Interviewer: The surface this nanobody covers is a face of beta strands and the neighbouring loops on small ribosomal subunit protein bS6, from Candidatus Glassbacteria.

The target sequence is: MKKYEIVLLLDPTIGDSDIEAAFESVLEILRGQGTEIIQSETLDWGKRKLAYPVKKKETAYYRIFRFNAKTQVIGEIERRLRIDERVLRSMIVLYDPDAEKPIKPAEAKE

The starting nanobody is: DVQLQESGGGLVQAGGSLRLSCAASGSIDNFIKVGWWRQAPGKEREFVARILLNTETRLADSVKGRFTISIDSAENTLALQMNRLKPEDTAVYYCFAAFFDQYWGQGTQVTVSS

Co-folded model of the target and the binder:
């Protein structure tokens, strides 16, 4: 088990009334792979402007989740998130609270 | 594209203070992570401080209590306040910002004399 951090950007067209259910549905993808979500470390940034457009959207709903998982499941989580229409973008990185590293782009994603 | 420009470096005596600034071509508030890294001659680039999203901050142990990182939204700049500087703080300081791509400034030299 290792600790990971995921940045999730969900489609801004989901809307404020539906966004909580949308995030919960996406989290079930993580739970379905046996992850342990660390709820106390969740960062909710709300609907925010993007640094640059993603899939022609200029805003998104932002959340960061931290979770424990076996390294072997990370690829399947990434695959499932990539095909989820609610997810504009996601990025999973290994989280090490004792060492800080730059965010690394996902090399297999183009 | 996103461009980052550092300023505020220079020569200072040990015990002194400097304030570094980093200007961004886009809104600094719209990045996932913003921060400062440094590189001394002959060493690898090392972490100094960062702000993740909203207000979660982290500083390297070697600078805790001496350095403060902040965002000035009105100036659209990332700042690093460096107090009680030591010769060991001598390095090129790089501004860093990340959304999903990573962006680095060109660096600003900080030299702390004995």
């Amino acid at each position: 088990m290792k600790k990971y951090e995921i940045v999730l950007l969900l489609d801004p067209t989901i809307g404020d009334s539906d966004i909580e259910a949308a995030f919960e549905s996406v989290l079930e993808i993580l739970r379905g792979q046996g992850t342990e979500i660390i709820q106390s470390e969740t960062l909710d940034w709300g609907k925010r402007k993007l640094a640059y457009p993603v899939k022609k959207k200029e805003t998104a709903y932002y959340r960061i989740f931290r979770f424990n998982a076996k390294t072997q499941v990370i690829g399947e989580i990434e695959r499932r998130l990539r095909i989820d229409e609610r997810v504009l973008r996601s990025m999973i990185v290994l989280y090490d609270p004792d060492a800080e590293k730059p965010i690394k782009p996902a090399e297999a994603k183009e | 594209d996103v461009q980052l420009q550092e300023s505020g470096g220079g020569l200072v005596q040990a015990g002194g203070s400097l304030r570094l600034s980093c200007a961004a071509s886009g809104s600094i508030d719209n990045f996932i992570k913003v921060g400062w890294w440094r590189q001394a001659p002959g060493k690898e680039r090392e972490f100094v401080a960062r702000i993740l999203l909203n207000t979660e901050t982290r500083l390297a142990d070697s600078v805790k209590g001496r350095f403060t990182i902040s965002i000035d939204s009105a100036e659209n700049t990332l700042a690093l306040q460096m107090n009680r500087l030591k010769p060991e703080d001598t390095a090129v300081y790089y501004c860093f910002a990340a959304f999903f791509d990573q962006y680095w400034g060109q660096g600003t030299q900080v030299t702390v004399s004995s």

What does that surface offer?

Designer: The target's strands present hydrophobic side chains, including Leu9, Trp45, Tyr62, Ile64 and Met91, near the charged Glu5 and Arg66. One loop carries Ala51 and Tyr52, and another carries Glu100. Numbering runs sequentially along each chain, with no antibody scheme. All structures and effects here are computed, not measured, and come from comparing how a structure prediction model rates each interface.

Interviewer: What does N54W/A98F do to the starting binder?

Designer: It is predicted to strengthen binding, and becomes the current lead. In CDR2, Asn54 only grazes the target's Trp45, whereas Trp54 rests against it. In CDR3, Ala98 touches the target's Ile103, while Phe98 reaches Met91 instead. Both rings plausibly cover exposed hydrophobic surface, though their contributions can't be separated.

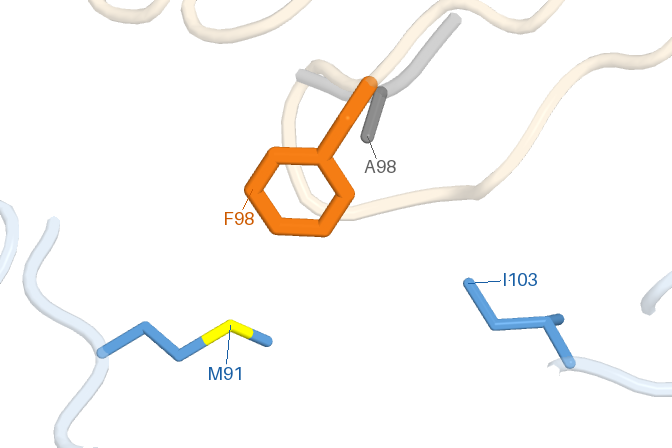
A98F with target Met91 and Ile103, showing the old side chain in gray, the new one in orange and target residues in blue. Only one of the repeated predictions is pictured each time, with dashes for its possible hydrogen bonds; the description keeps to bonds found in a majority of the models.

Interviewer: And K33L on that lead?

Designer: Predicted binding weakens sharply. Lys33, in CDR1, forms a salt bridge with the target's Glu100, which leucine cannot do, and the model finds no reliable placement for the variant. This version of the binder may depend on that charge pair.

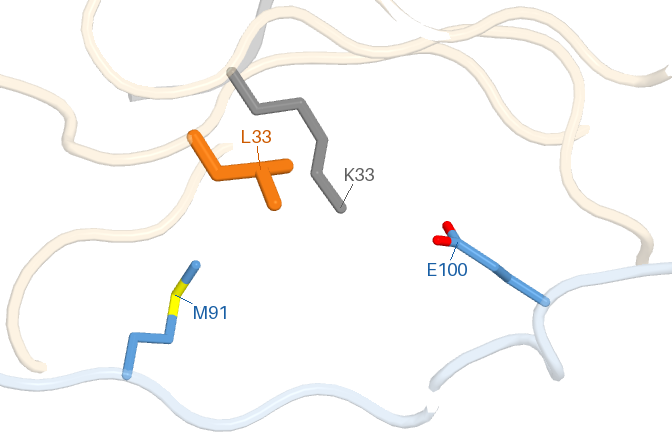
K33L with target Met91 and Glu100.

Interviewer: How does N30F/L52F/L53F fare?

Designer: It is predicted to weaken binding greatly. Phe30 in CDR1 keeps the target's Lys49 and Ala51 but loses Leu50. In CDR2, Phe52 leaves the target's Leu43 and Ile64 for Glu5, a poor partner for a nonpolar ring, and Phe53 trades Leu43 for Tyr62. Any of these could be responsible.

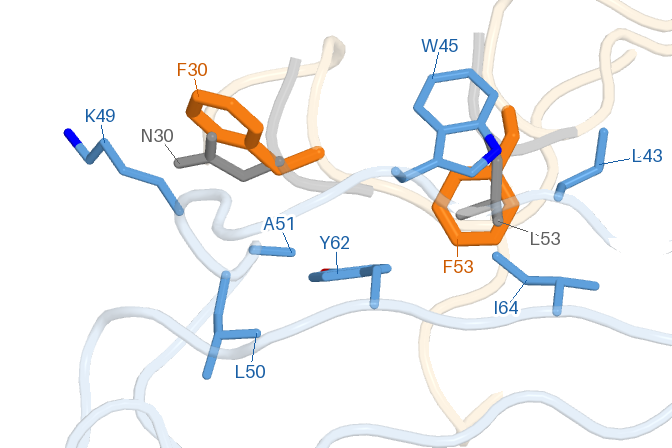
N30F and L53F with target residues including Trp45, Leu50, Tyr62 and Ile64.

Interviewer: What about F31V/D101L?

Designer: The prediction is much weaker binding, with no trustworthy arrangement of the complex. In the lead, CDR1's Phe31 lies against the target's Ala51 and CDR3's Asp101 brushes Tyr52. Shrinking the ring or removing the charge might unsettle the fit against that loop.

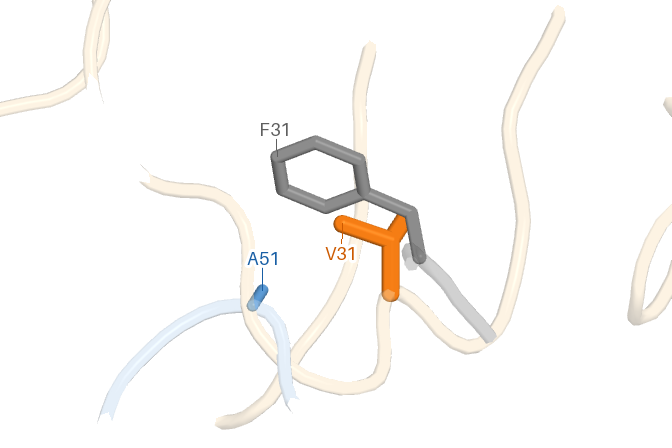
F31V, laid onto the earlier design's pose, with target Ala51.

Interviewer: Where does D29Y/L52H/F100L leave things?

Designer: Far behind the lead in predicted binding. The binder's residue 29, formerly just grazing the target's Trp45, gains a backbone hydrogen bond to Arg48, and His52 swaps hydrophobic contacts for a hydrogen bond to Glu5. But CDR3's Leu100 gives up the target's Val7, Leu9 and Met91, touching Tyr52 and Arg89. Leaving that hydrophobic patch may outweigh the polar gains.

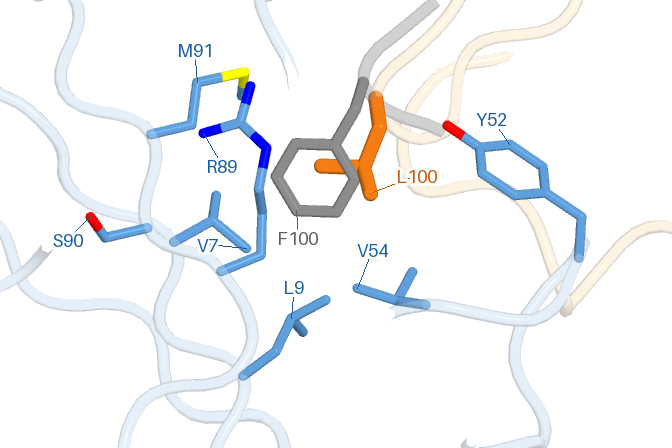
F100L with target Val7, Leu9, Tyr52, Arg89 and Met91.

Interviewer: What comes of K33R/L53H/R58S?

Designer: This set is predicted to weaken binding. The binder's Arg33 bridges to the target's Glu5 as well as Glu100, but His53 loses Ile64. CDR2's Ser58 also drops arginine's salt bridge to Glu100 and its hydrogen bonds to the target's Tyr95 and nearby backbone. Serine is probably too short to reach them.

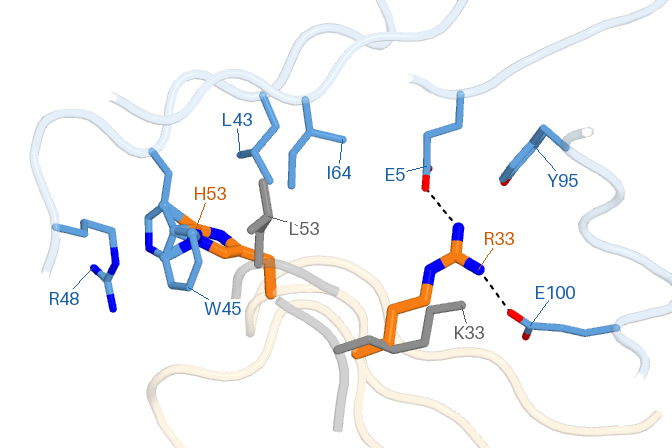
L53H and K33R with target Glu5, Trp45, Ile64 and Glu100.

Interviewer: And L52R by itself?

Designer: Binding is predicted to strengthen, so this becomes the current lead. The binder's residue 52 exchanges contact with the target's Leu43 and Ile64 for a salt bridge to Glu5, despite the like charge of Arg66 nearby. The binder's Trp54 also gains the target's Arg48 and Tyr62, and Thr55 meets Trp45. The charge pair seems to help seat CDR2.

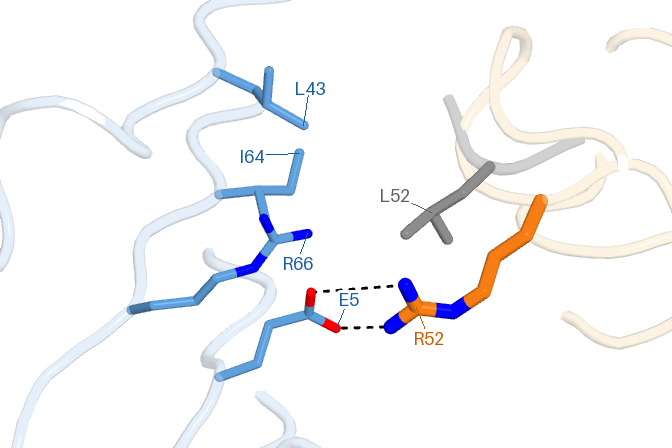
L52R with target Glu5, Leu43, Ile64 and Arg66.

Interviewer: How does W54F/T55E compare?

Designer: A large drop in binding is predicted. The binder's Phe54 keeps the target's Trp45 but loses Arg48 and Tyr62. Glu55 leaves Trp45 for Leu43 and pairs with Arg66, which the binder's Glu56 no longer does. It also sits near the target's Glu5, so repulsion may contribute.

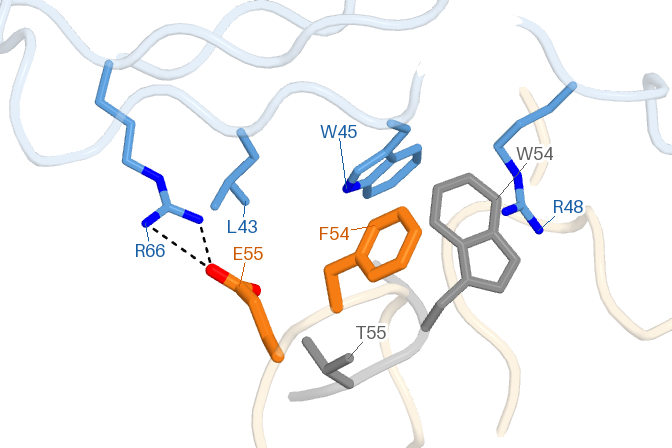
W54F and T55E, with the old binder laid onto the new pose, beside target Leu43, Trp45, Arg48 and Arg66.

Interviewer: What happens with I32S/R50S?

Designer: It is predicted to weaken binding severely, and the model cannot dock it with confidence. In the lead, CDR1's Ile32 lightly touches the target's Val7 and Tyr62, and CDR2's Arg50 pairs with Glu100. Serines remove both bulk and charge, and either loss could matter.

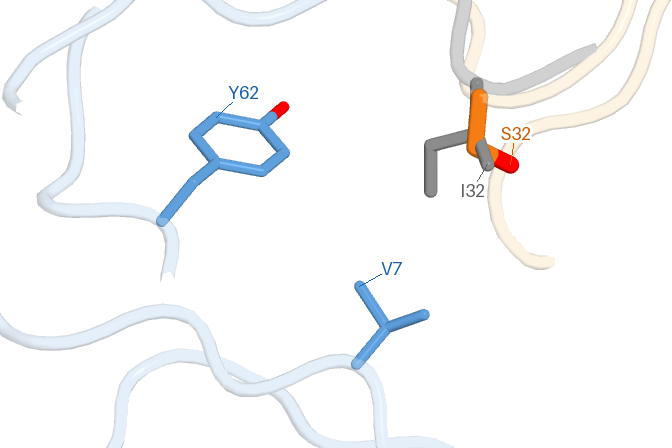
I32S, laid onto the earlier design's pose, with target Val7 and Tyr62.

Interviewer: What is the result for K33L/W54F/E56F?

Designer: Together they are predicted to strengthen binding, giving a new current lead. The binder's Leu33 gives up the Glu100 salt bridge and just skims the target's Ile103, and Arg50 loses its bridge too. Phe54 retains the target's Trp45, Arg48 and Tyr62, while Phe56 replaces a salt bridge to Arg66 with hydrophobic contact at Leu43. The binder's Ser27 now forms a backbone hydrogen bond with the target's Ala51, and Val2 meets Tyr52.

K33L failed alone on an earlier lead, so context matters. Arg52 and the new contacts may make that charge dispensable.

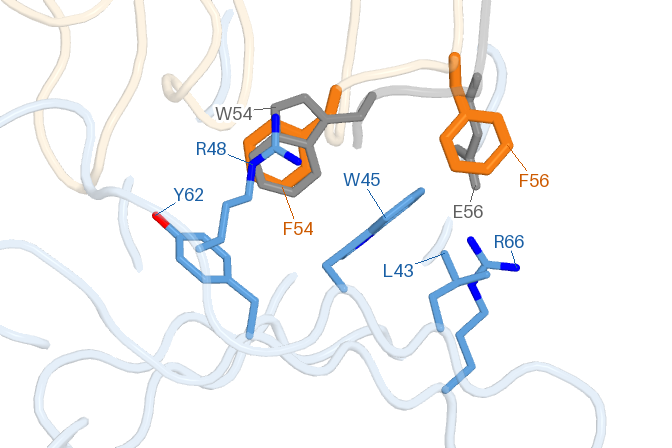
W54F and E56F with target Leu43, Trp45, Arg48, Tyr62 and Arg66.

Interviewer: And L33R/F98A from there?

Designer: Predicted binding falls steeply. The binder's Arg33 restores a salt bridge to the target's Glu100, but Ala98 loses Met91 and finds no lasting partner. The backbone hydrogen bonds from the binder's Ser27 and Phe99 to the target's Ala51 and Tyr52 also vanish. The recovered charge pair apparently cannot compensate.

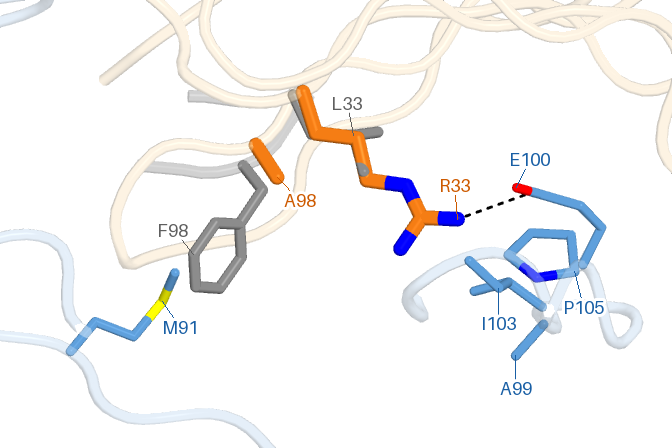
L33R and F98A with target Met91, Glu100 and Ile103.

Interviewer: What does G26R/F54N/F56M give?

Designer: Much weaker predicted binding. In CDR1, Arg26 skims the target's Ala51, as glycine did, along with Tyr52 and Pro53, and Met56 keeps Leu43. The binder's Asn54 touches Trp45 but loses Arg48 and Tyr62, and Ser27 parts from Ala51. The missing ring at 54 is a plausible cause, though not isolated here.

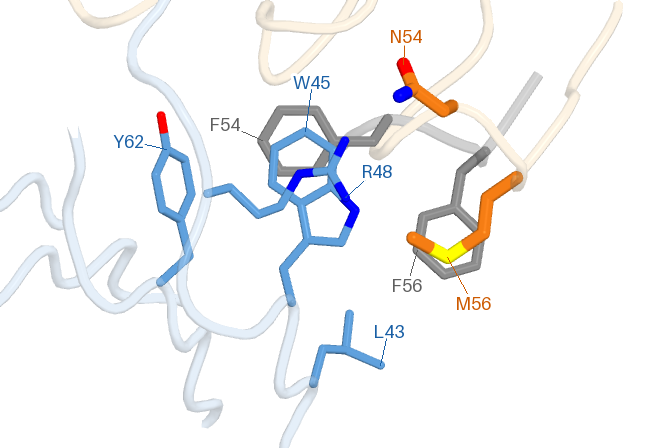
F54N and F56M with target Leu43, Trp45, Arg48 and Tyr62.

Interviewer: What about F54L alone?

Designer: That single mutation is predicted to weaken binding greatly. The binder's Leu54 still meets the target's Trp45 but not Arg48 or Tyr62, and Val2 and Ser27 lose Tyr52 and Ala51. Hydrophobicity alone seems insufficient: a broad aromatic face can lie against both rings and arginine's flat end.

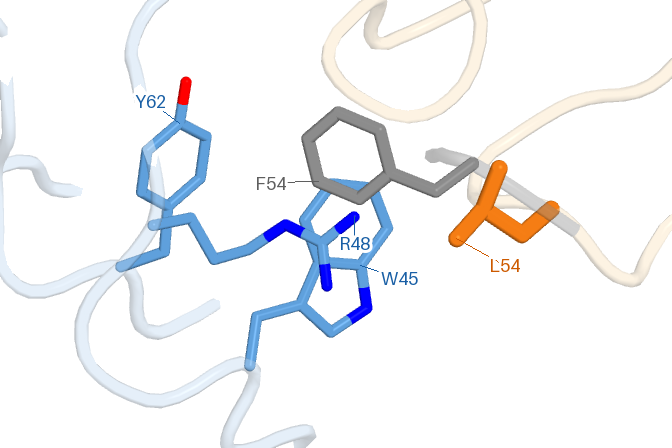
F54L with target Trp45, Arg48 and Tyr62.

Interviewer: How does the round with S27Y/F31E/L33K go?

Designer: Binding is predicted to weaken drastically, and no dependable complex emerges. In the lead, the binder's Ser27 and Phe31 both lie against the target's Ala51, Phe31 also meets Tyr52, and Leu33 grazes Ile103. A bulky tyrosine or charged glutamate may fit that loop poorly, and restoring lysine doesn't rescue it.

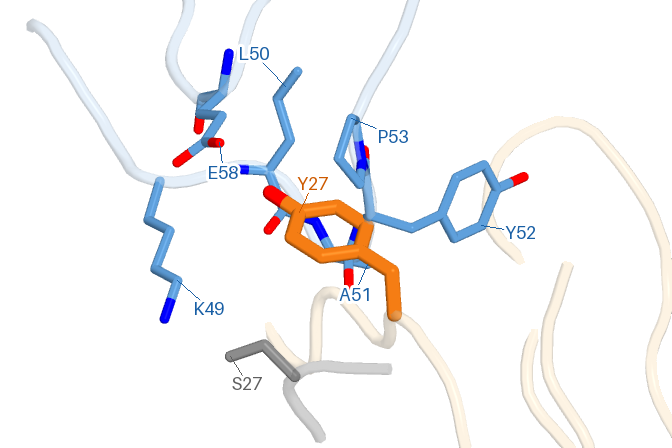
S27Y, laid onto the earlier design's pose, with target Leu50, Ala51, Tyr52 and Pro53.

Interviewer: And F54L/F96I/Y103F?

Designer: It is predicted to weaken binding. The binder's Leu54 again keeps only the target's Trp45. In CDR3, Ile96 brushes the target's Lys101, where phenylalanine had no regular partner, and Phe103 stays against Tyr52 but lacks the hydroxyl to hydrogen-bond with it. The drop is milder than for F54L alone, which the contacts don't clearly explain.

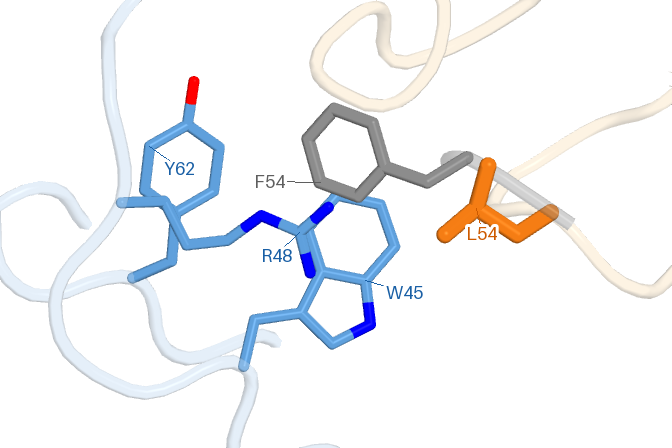
F54L with target Trp45, Arg48 and Tyr62.

Interviewer: What follows from L53F/F98A?

Designer: A major loss of predicted binding. The binder's Phe53 adds the target's Glu5 and Val7 to leucine's contact with Ile64, but Ala98 again leaves Met91. The binder's Phe99 and Tyr103 also lose their hydrogen bonds to the target's Tyr52, suggesting that the ring at 98 helps position CDR3.

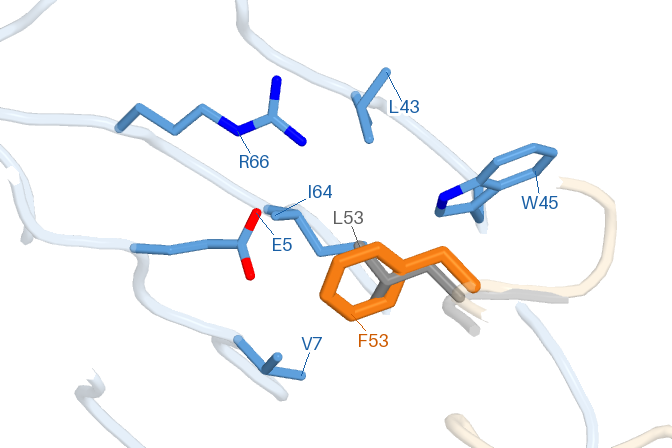
L53F with target residues including Glu5, Val7 and Ile64.

Interviewer: And S27A/L53F?

Designer: This pair is predicted to weaken binding. The binder's Ala27 preserves the backbone hydrogen bond to the target's Ala51 but fits against it less closely. Phe53 again reaches Glu5 and Val7 alongside Ile64, so extra contact doesn't guarantee a gain. The milder drop with Phe98 retained fits a role for that ring, though S27A also differs.

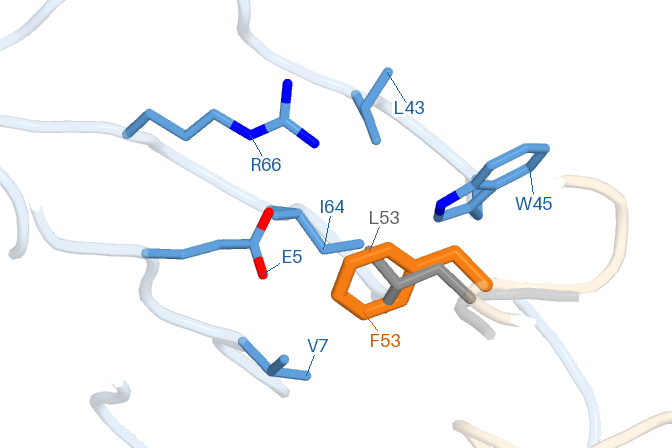
L53F with target residues including Glu5, Val7 and Ile64.

Interviewer: Which design comes out best overall?

Designer: The lead from round ten, which carries K33L/L52R/N54F/E56F/A98F relative to the start. It is predicted to bind far more strongly, with a confidently modelled interface.

Its sequence is: DVQLQESGGGLVQAGGSLRLSCAASGSIDNFILVGWWRQAPGKEREFVARIRLFTFTRLADSVKGRFTISIDSAENTLALQMNRLKPEDTAVYYCFAFFFDQYWGQGTQVTVSS

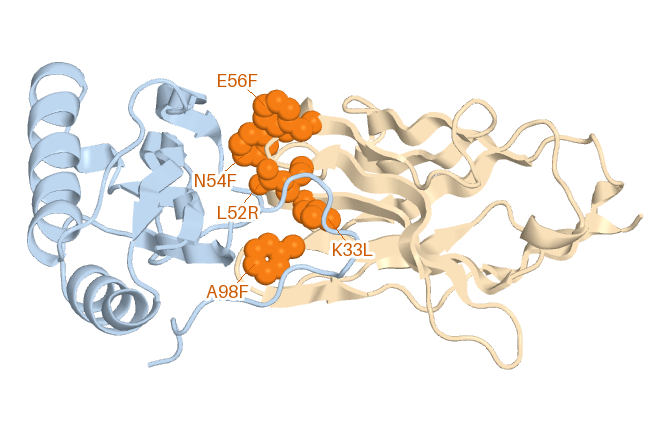
The whole final complex, with the target pale blue, the binder pale orange and side chains that differ from the start as orange spheres.

Interviewer: So what does this target want from a binder?

Designer: The predictions favor aromatic rings over its hydrophobic strands. The best-supported case is phenylalanine or tryptophan at binder position 54, spanning the target's Trp45, Arg48 and Tyr62. Evidence is less direct for the binder's Phe56 against Leu43, Phe98 against Met91, and Phe99 and Phe100 around Leu9.

They also favor the binder's Arg52 pairing with the target's Glu5, and Arg58 stays paired with Glu100. The binder's Ser27, Phe31 and Tyr103 hold the target's Ala51 and Tyr52 loop. A charge at binder position 33 appears dispensable only in the right context.

They argue against a nonaromatic binder residue at 54 and, from combined mutations only, against shrinking 31, 58, 98 or 100, replacing Leu53 with a ring, or placing an acid at 55 near the target's Glu5.